# Mutations at the helix-binding face of a GntR-family regulator

The target was a GntR-family transcriptional regulator from Chthoniobacter flavus, possibly represented by a single domain. Regulators of this family typically bind DNA through a winged helix-turn-helix domain. The binder was a 64-residue minibinder.

Target sequence: MLPFPLQIQPGLPISEQVVYAVKKAVISGLLKPGSRFPSVRAVSQELRIHPNTAHKAIGVLIDEGLLEVHPGIGTVVGQLPSAPSAKELKLFAGQVERLVVEAKNRRLRLDELQAMIERQWNRLTTR

Starting binder sequence: MKKKITAEEYEENLQDSRIIGKHAGMTEEDLRALKEEFGIDPEEMDADEFIDKMYEARAAWQNR

The two are predicted to dock like this:
């Protein structure tokens, strides 16, 4: 059994769904820094996904620092930095632009979008 | 502490090695040289040890 919830949706890249599910579990406190994370093969088996897909997701999480590899011990949930880097802020700005374009195309008002964002922020806050 | 692994486990280690290397943009020659440098032996390591060592070596390769 995996220590994070995930129901795979068809039509979306599976490795991205796995990465997102793990990130969500970390910010919500389900996955605590320093705790053990399942092996790549365990993830592949439990989700019934190909090893290529499991490695792609796990590789991204390692590269981003959400998972840390400790040979002889295993993979553990990493410590998140206290603040984003300049590179991360630039990436976030691009993601925000895409969201705003989509929202405007669907005729959302700014206050509606802001309320939706605030609701998710508050729901996903670790307590 | 190494245990002899089965032919299936060996092939799975080789598959994992190729996947890890490909995602990082390694050629087959890069991958072979990296395994030699870090003492990573797909014939004598179980899956968990092998994969952990491969990701450690990959991180080093990416920082070069």
């Amino acid at each position: 059994m995996l220590p994070f919830p995930l129901q795979i949706q068809p039509g979306l890249p599976i490795s991205e769904q796995v990465v997102y599910a793990v990130k969500k579990a970390v910010i919500s406190g389900l996955l605590k820094p320093g705790s053990r994370f399942p092996s790549v093969r365990a993830v592949s088996q439990e989700l019934r996904i190909h090893p290529n897909t499991a490695h792609k997701a796990i590789g991204v999480l390692i590269d981003e620092g959400l998972l840390e590899v400790h040979p002889g011990i295993g993979t553990v949930v990493g410590q998140l930095p206290s603040a984003p880097s300049a590179k991360e802020l630039k990436l976030f700005a691009g993601q925000v632009e895409r969201l705003v374009v989509e929202a405007k195309n669907r005729r959302l008002r700014l206050d509606e979008l802001q309320a939706m964002i605030e609701r998710q922020w508050n729901r996903l806050t670790t307590r | 502490m190494k245990k002899k692994i089965t032919a299936e486990e060996y092939e799975e280690n080789l598959q994992d090695s190729r996947i890890i290397g490909k995602h990082a943009g390694m050629t087959e020659e890069d991958l072979r040289a990296l395994k030699e440098e870090f003492g990573i032996d797909p014939e004598e390591m179980d899956a968990d040890e092998f994969i952990d060592k491969m990701y450690e070596a990959r991180a080093a390769w990416q920082n070069r």

## The binding site

The binder presented two helices, helix 1 and helix 3, to a mixed surface on the target. Target helices supplied V40, R41, P51, N52, H55, K56, G59, I62 and D63; V69 lay in a strand, and P71 in a loop. In the starting design, helix 1 placed I19, I20 and H23 around P51, N52 and H55, while E12, N13 and D16 engaged R41. On helix 3, Y55 contacted H55, G59 and I62, R58 paired with D63, and E56 packed against P71.

All structures and outcomes here are computed predictions, untested by experiment. Each mutant was compared with the template, meaning the best design up to that point.

## Helix 1 and helix 3 around H55

The first mutant carried I19L on helix 1 and I51V on helix 3. Seemingly, its predicted affinity for the target was far higher than the template's, and both mutations were carried forward. L19 kept the packing of I19 on P51, N52 and H55. V51 retained H55 but lost V40 and R41, contacts that I51 had made. Elsewhere, K22 and H23 gained H-bonds to N52, and R58 gained one to the backbone of G59, while N13, D16 and A47 lost contacts with R41. A small shift in how the helices sat may have favored the N52 side, but the contacts alone do not explain so large a gain.

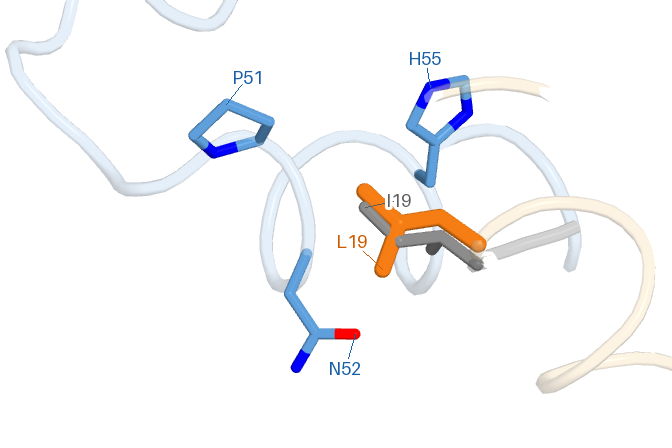
I19L beside target residues P51, N52 and H55, with the old side chain in gray, the new one in orange and the target in blue. Each close-up shows one of several predicted models, with close polar atoms joined by dashes; the text follows the consensus of the predictions, so the two can differ.

The next mutant combined D16S and H23W on helix 1 with D48Q on helix 3. It showed much poorer predicted binding, so the template stood. D16 had H-bonded to and packed on H55, H23 had H-bonded to N52 and packed on H55 and K56, and D48 had only grazed S39 and R41. The model no longer placed this mutant reliably, so no new contacts could be read. Tryptophan's bulk may have suited the H23 position poorly, though the three mutations cannot be separated.

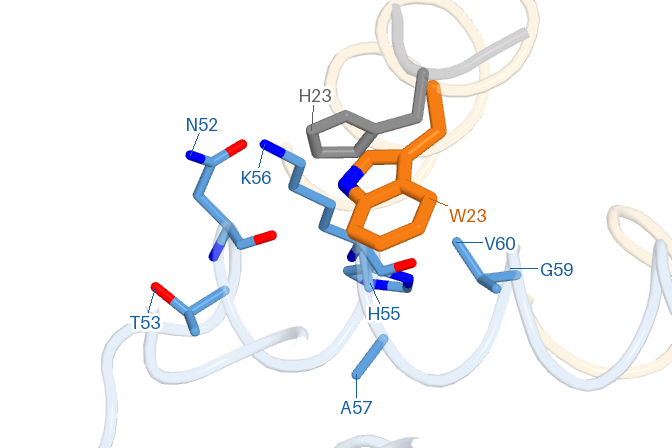
H23W laid onto the earlier pose, near N52, H55 and K56.

After H23K on helix 1 and R58F on helix 3, the binder was predicted to suffer a large loss in affinity relative to the template, which was kept. H23 had bridged N52, H55 and K56; R58 had formed a salt bridge with D63 and an H-bond to the backbone of G59. The mutant's placement was uncertain. Phenylalanine, having no charge, could not have replaced the salt bridge to D63, a plausible part of the loss.

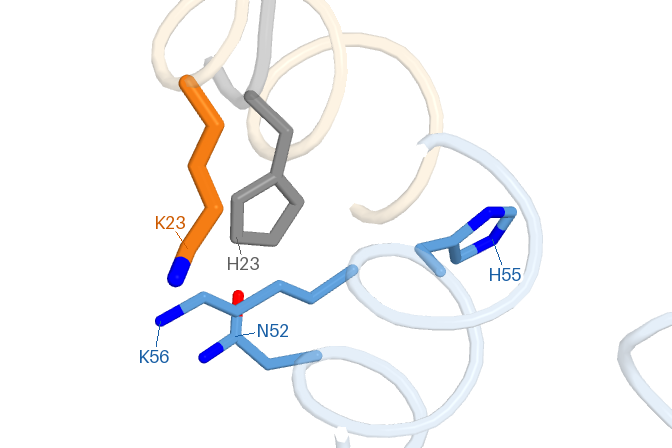
H23K laid onto the earlier pose, near N52, H55 and K56.

The mutant with H23S, A47R and Y55S seemingly had a far lower predicted affinity than the template, which remained in place. Y55 on helix 3 had H-bonded to H55, through both side chain and backbone, and packed on H55, G59 and I62. Serine has no aromatic ring to cover that surface, which probably mattered. A47R also put a positive charge near R41, but no trustworthy pose showed what each mutation contributed.

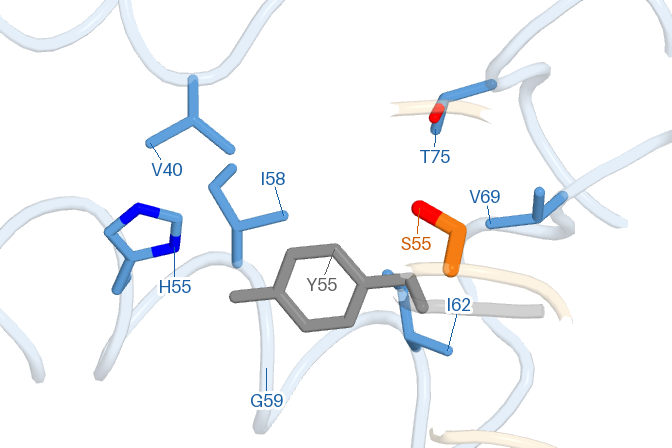
Y55S laid onto the earlier pose, near H55, G59 and I62.

## The R41 side and the V69–P71 edge

The E12L and K22L mutant, altered twice on helix 1, showed much poorer predicted binding, and the template was unchanged. E12 had formed a salt bridge with R41, and K22 an H-bond to N52. Leucine can make neither interaction, so the lost polarity is a reasonable suspect. Without a dependable pose, the two positions could not be told apart.

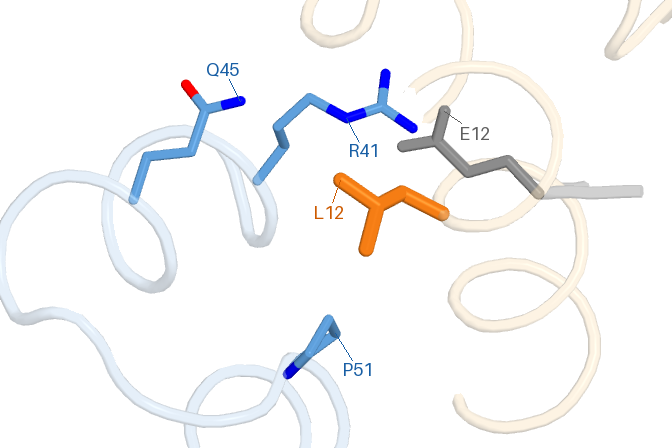
E12L near R41, Q45 and P51.

After Q15K and D16K, neighbors on helix 1, the binder was predicted to show a large loss in affinity relative to the template, which was retained. Q15 had made only marginal contact with P51, whereas D16 had H-bonded to H55 and packed on it. Lysine reversed the charge at position 16, which may have disrupted that contact. The interface could not be modelled with confidence.

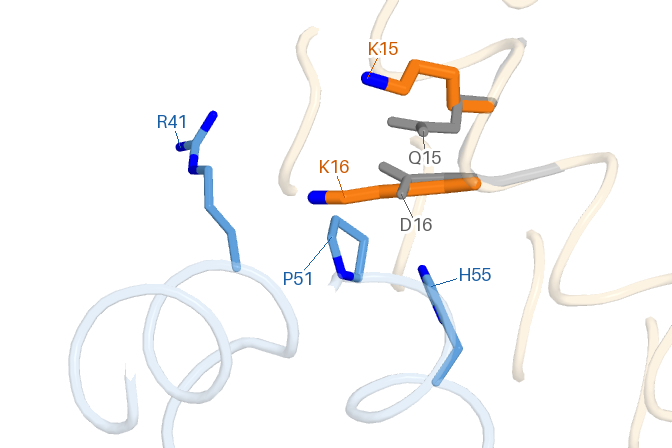
D16K and Q15K laid onto the earlier pose, near R41, P51 and H55.

The next mutant carried E12K on helix 1, with A47E and E56V on helix 3. Seemingly, its predicted affinity was higher than the template's, a plain gain, and all three mutations were carried forward. K12 gave up the salt bridge of E12 with R41 and made no steady contact. E47, however, packed on R41, where A47 had scarcely reached. V56 kept the packing of E56 on P71 and added V69. An acid beside R41 and a nonpolar side chain beside V69 and P71 both make chemical sense, but the gain cannot be assigned to any one mutation.

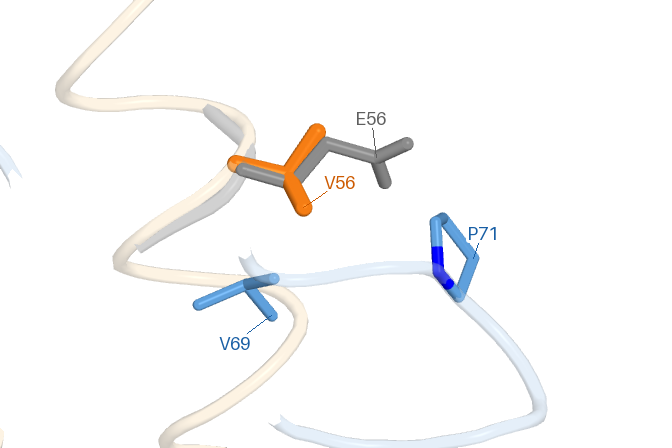
E56V near V69 and P71.

## From N52 to D63

The K22E and R58F mutant showed much poorer predicted binding, and the template was kept. K22 on helix 1 had H-bonded to N52, while R58 on helix 3 had held D63 and the backbone of G59. Phenylalanine again removed the positive charge facing D63, which may have contributed. The mutant's pose was too uncertain to assess the effect of K22E.

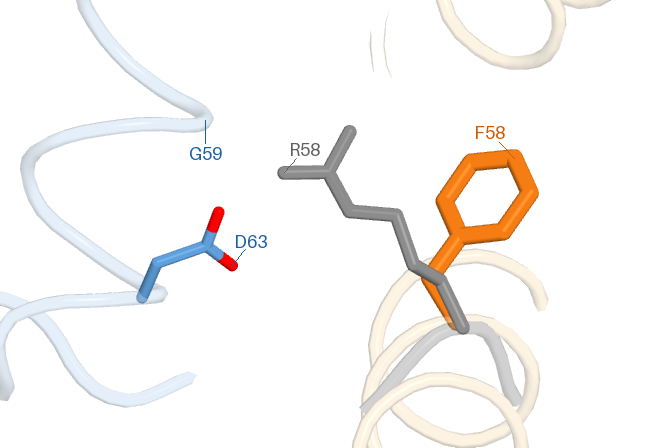
R58F laid onto the earlier pose, near G59 and D63.

After L19R and H23F on helix 1, the binder was predicted to undergo a large loss in affinity relative to the template, which stayed in use. L19 had packed on P51, N52 and H55, and H23 had H-bonded to N52 while packing on H55 and K56. Phenylalanine cannot form the H-bonds of histidine, and arginine brought charge to a packing position. Either change might have been responsible, and no clear pose emerged to decide.

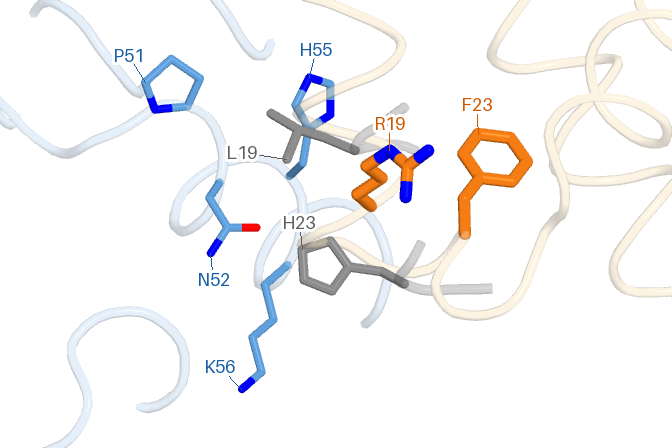
H23F and L19R laid onto the earlier pose, near P51, N52, H55 and K56.

The mutant with L19I and Y55F seemingly had a far lower predicted affinity than the template, which was retained. L19I restored the starting residue on helix 1. Y55F kept an aromatic ring on helix 3 but removed the hydroxyl, and with it the side chain's ability to H-bond to H55. That loss may have counted, although the mutant was not placed clearly and the share of L19I is unknown.

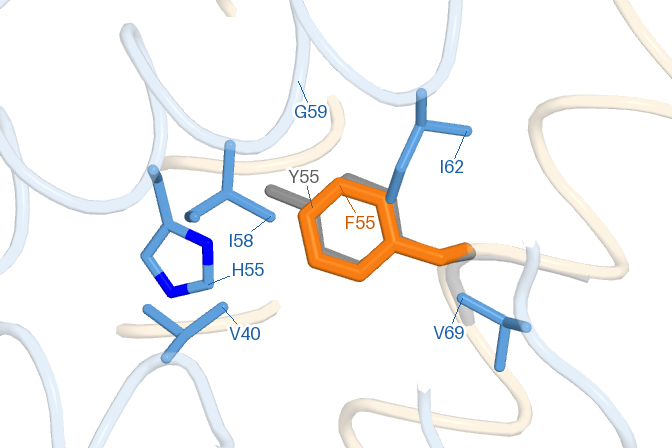
Y55F laid onto the earlier pose, near H55, G59 and I62.

## V40, R41 and the surface under H23

The Q15R and V51L mutant showed much poorer predicted binding, leaving the template as it was. Q15 on helix 1 had only skimmed H50 and P51, while V51 on helix 3 had packed on V40 and H55. Leucine is larger than valine and may have fitted less well there. The lack of a settled pose left this unconfirmed.

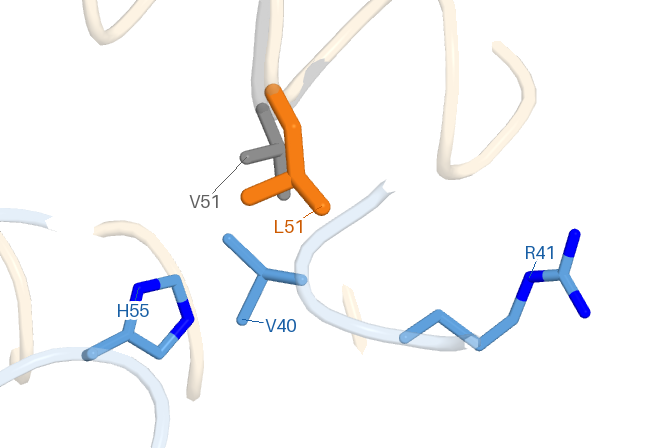
V51L laid onto the earlier pose, near V40, R41 and H55.

After H23A, E47D and D48N, the binder was predicted to show a large loss in affinity relative to the template, which was kept. H23 had served N52, H55 and K56 from helix 1. On helix 3, E47 had packed on R41 and D48 had formed a salt bridge with it. Alanine cannot H-bond through its side chain, and asparagine lacks the charge for a salt bridge. Both losses fit the outcome, but the pose was not reliable enough to weigh them.

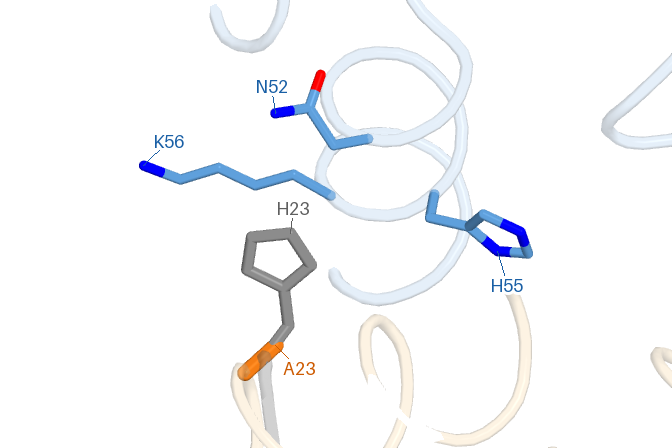
H23A near N52, H55 and K56.

The mutant with H23D and E47K seemingly had a far lower predicted affinity than the template, which was not replaced. Here the contacts remained readable. D23 only brushed H55 and K56 and lost the H-bonds to N52. K47 still packed on R41, but the salt bridge from D48 to R41 disappeared, as did the H-bond from K22 to N52. K53 gained packing on P71. Placing lysine beside R41 brought like charges together, a likely handicap.

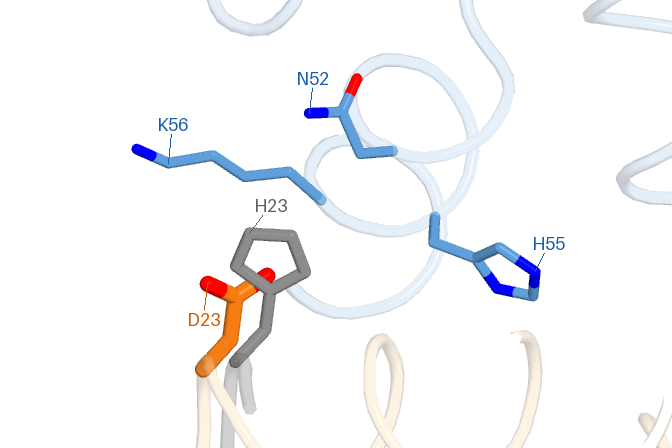
H23D near N52, H55 and K56.

## The strand edge and the helix 3 face

The D52R, V56Y and R58E mutant, changed only on helix 3, showed much poorer predicted binding, and the template held. D52 had packed on V69, V56 on V69 and P71, and R58 had paired with D63. Glutamate would have faced D63 with a like charge, a probable source of repulsion. The three changes could not be separated, and the model gave no firm placement.

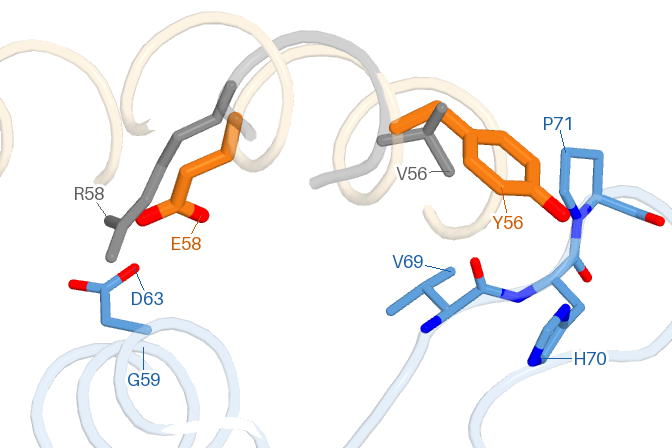
R58E and V56Y laid onto the earlier pose, near G59, D63, V69 and P71.

After L19G and K22N on helix 1, the binder was predicted to incur a large loss in affinity relative to the template, which was retained. L19 had packed on P51, N52 and H55, and K22 had H-bonded to N52. Glycine has no side chain with which to cover that surface, a likely contributor. No dependable contacts could be read for N22.

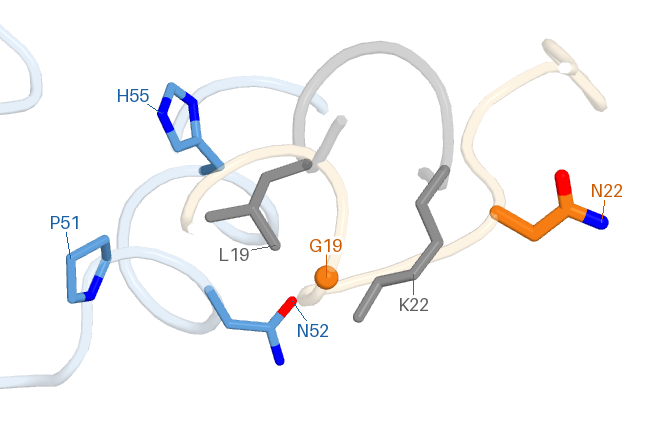
L19G and K22N laid onto the earlier pose, near P51, N52 and H55.

The mutant with V51F and Y55M seemingly had a far lower predicted affinity than the template, which was kept. V51 had packed on V40 and H55, and Y55 on H55, G59 and I62, with H-bonds to H55. Methionine is nonpolar but offers neither ring nor hydroxyl, and phenylalanine is much bulkier than valine. Either might have hurt; the pose was unresolved.

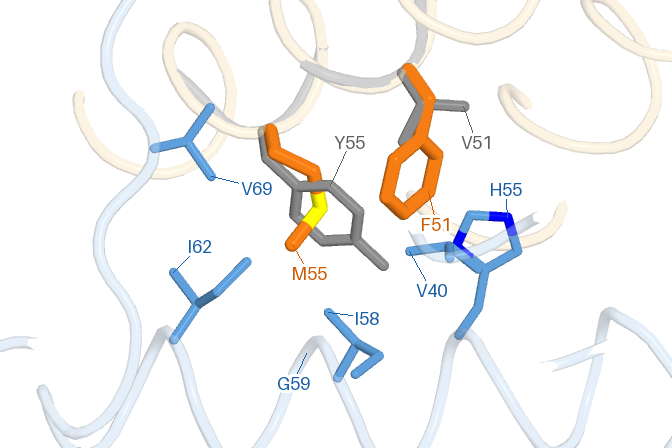
Y55M and V51F laid onto the earlier pose, near V40, H55, G59 and I62.

The E47W and D52N mutant, both changes on helix 3, showed much poorer predicted binding, so the template was unchanged. W47 packed on S39, V40 and R41, more than E47 had touched, and N52 of the binder exchanged packing on V69 for H-bonds to the backbone of H70 and G72. Y55 gained I58 and V69 but lost G59. D48 lost its salt bridge with R41, and R58 its H-bond to the backbone of G59. The lost charge pairing may have mattered, but these mixed changes do not account for the size of the drop.

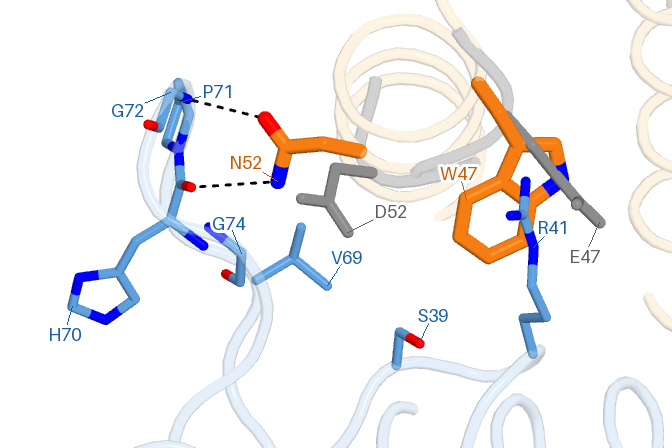
D52N and E47W near S39, R41, V69, H70 and G72.

After K22Y, E47Q and V51I, the binder was predicted to show a large loss in affinity relative to the template, which was retained. K22 had H-bonded to N52, E47 had packed on R41, and V51 on V40 and H55. Glutamine removed the negative charge beside R41, which may have weakened that side. V51I restored the starting residue, but without a clear pose its effect could not be isolated.

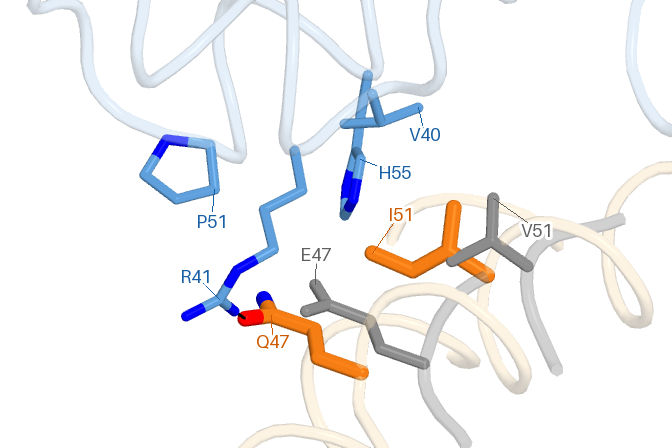
V51I and E47Q near V40, R41, P51 and H55.

The mutant with Q15E and L19W on helix 1 seemingly had a far lower predicted affinity than the template, which stood. Q15 had made slight contact with H50 and P51, while L19 had packed on P51, N52 and H55. Tryptophan is nonpolar enough to pack but much larger than leucine, so crowding is a possible cause. The uncertain pose could not confirm it.

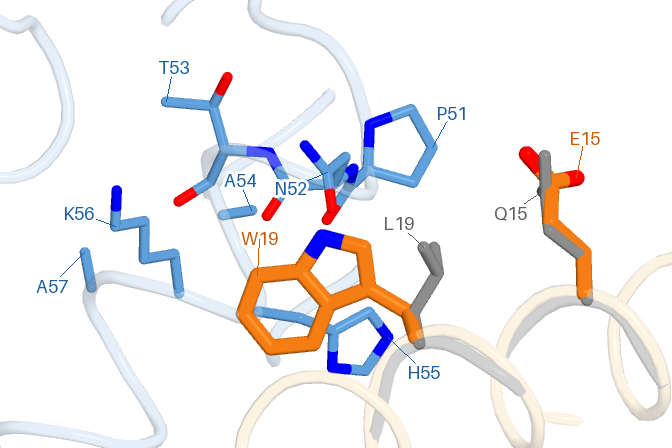
L19W and Q15E laid onto the earlier pose, near P51, N52, H55 and K56.

## The complete interface

The best design overall was the template set by E12K, A47E and E56V, which also carried I19L and I51V. Its predicted binding was far better than that of the starting design, and its modelled interface was confident.

Final binder sequence: MKKKITAEEYEKNLQDSRLIGKHAGMTEEDLRALKEEFGIDPEEMDEDEFVDKMYVARAAWQNR

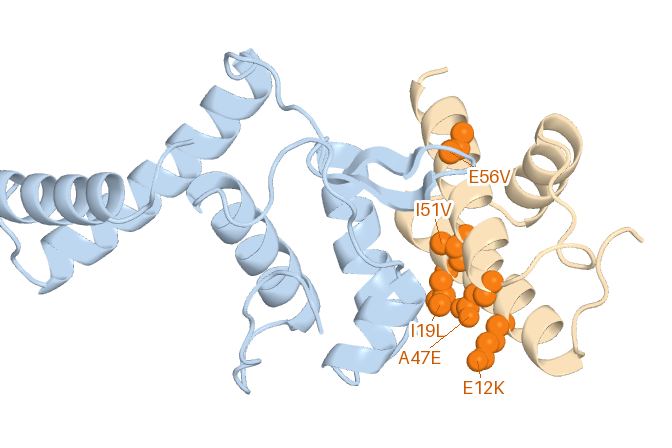
The whole final complex, with the target in pale blue, the binder in pale orange and the side chains that differ from the start as orange spheres.

## What this target wants from a binder

The predictions favored a compact nonpolar residue at position 19 against P51, N52 and H55, with leucine in the best design, and valine at 51 against V40 and H55. Histidine at 23 and lysine at 22 served N52, and every mutant that replaced either was predicted to be far worse. Tyrosine at 55 combined an aromatic surface with H-bonding at H55, and none of its replacements held up. D16 also belonged to this H55 cluster.

Around R41, the predictions favored acids at 47 and 48, while the salt bridge from E12 proved dispensable once the other changes were present. Arginine at 58 suited D63, and valine at 56 suited V69 and P71. D52 was best left alone, though the reason was less clear.

The patterns to avoid were positive charge at 47, loss of positive charge at 58, and bulky or charged replacements at 19. Because every mutant combined at least two mutations, these remain preferences drawn from predictions, not proven effects of single residues.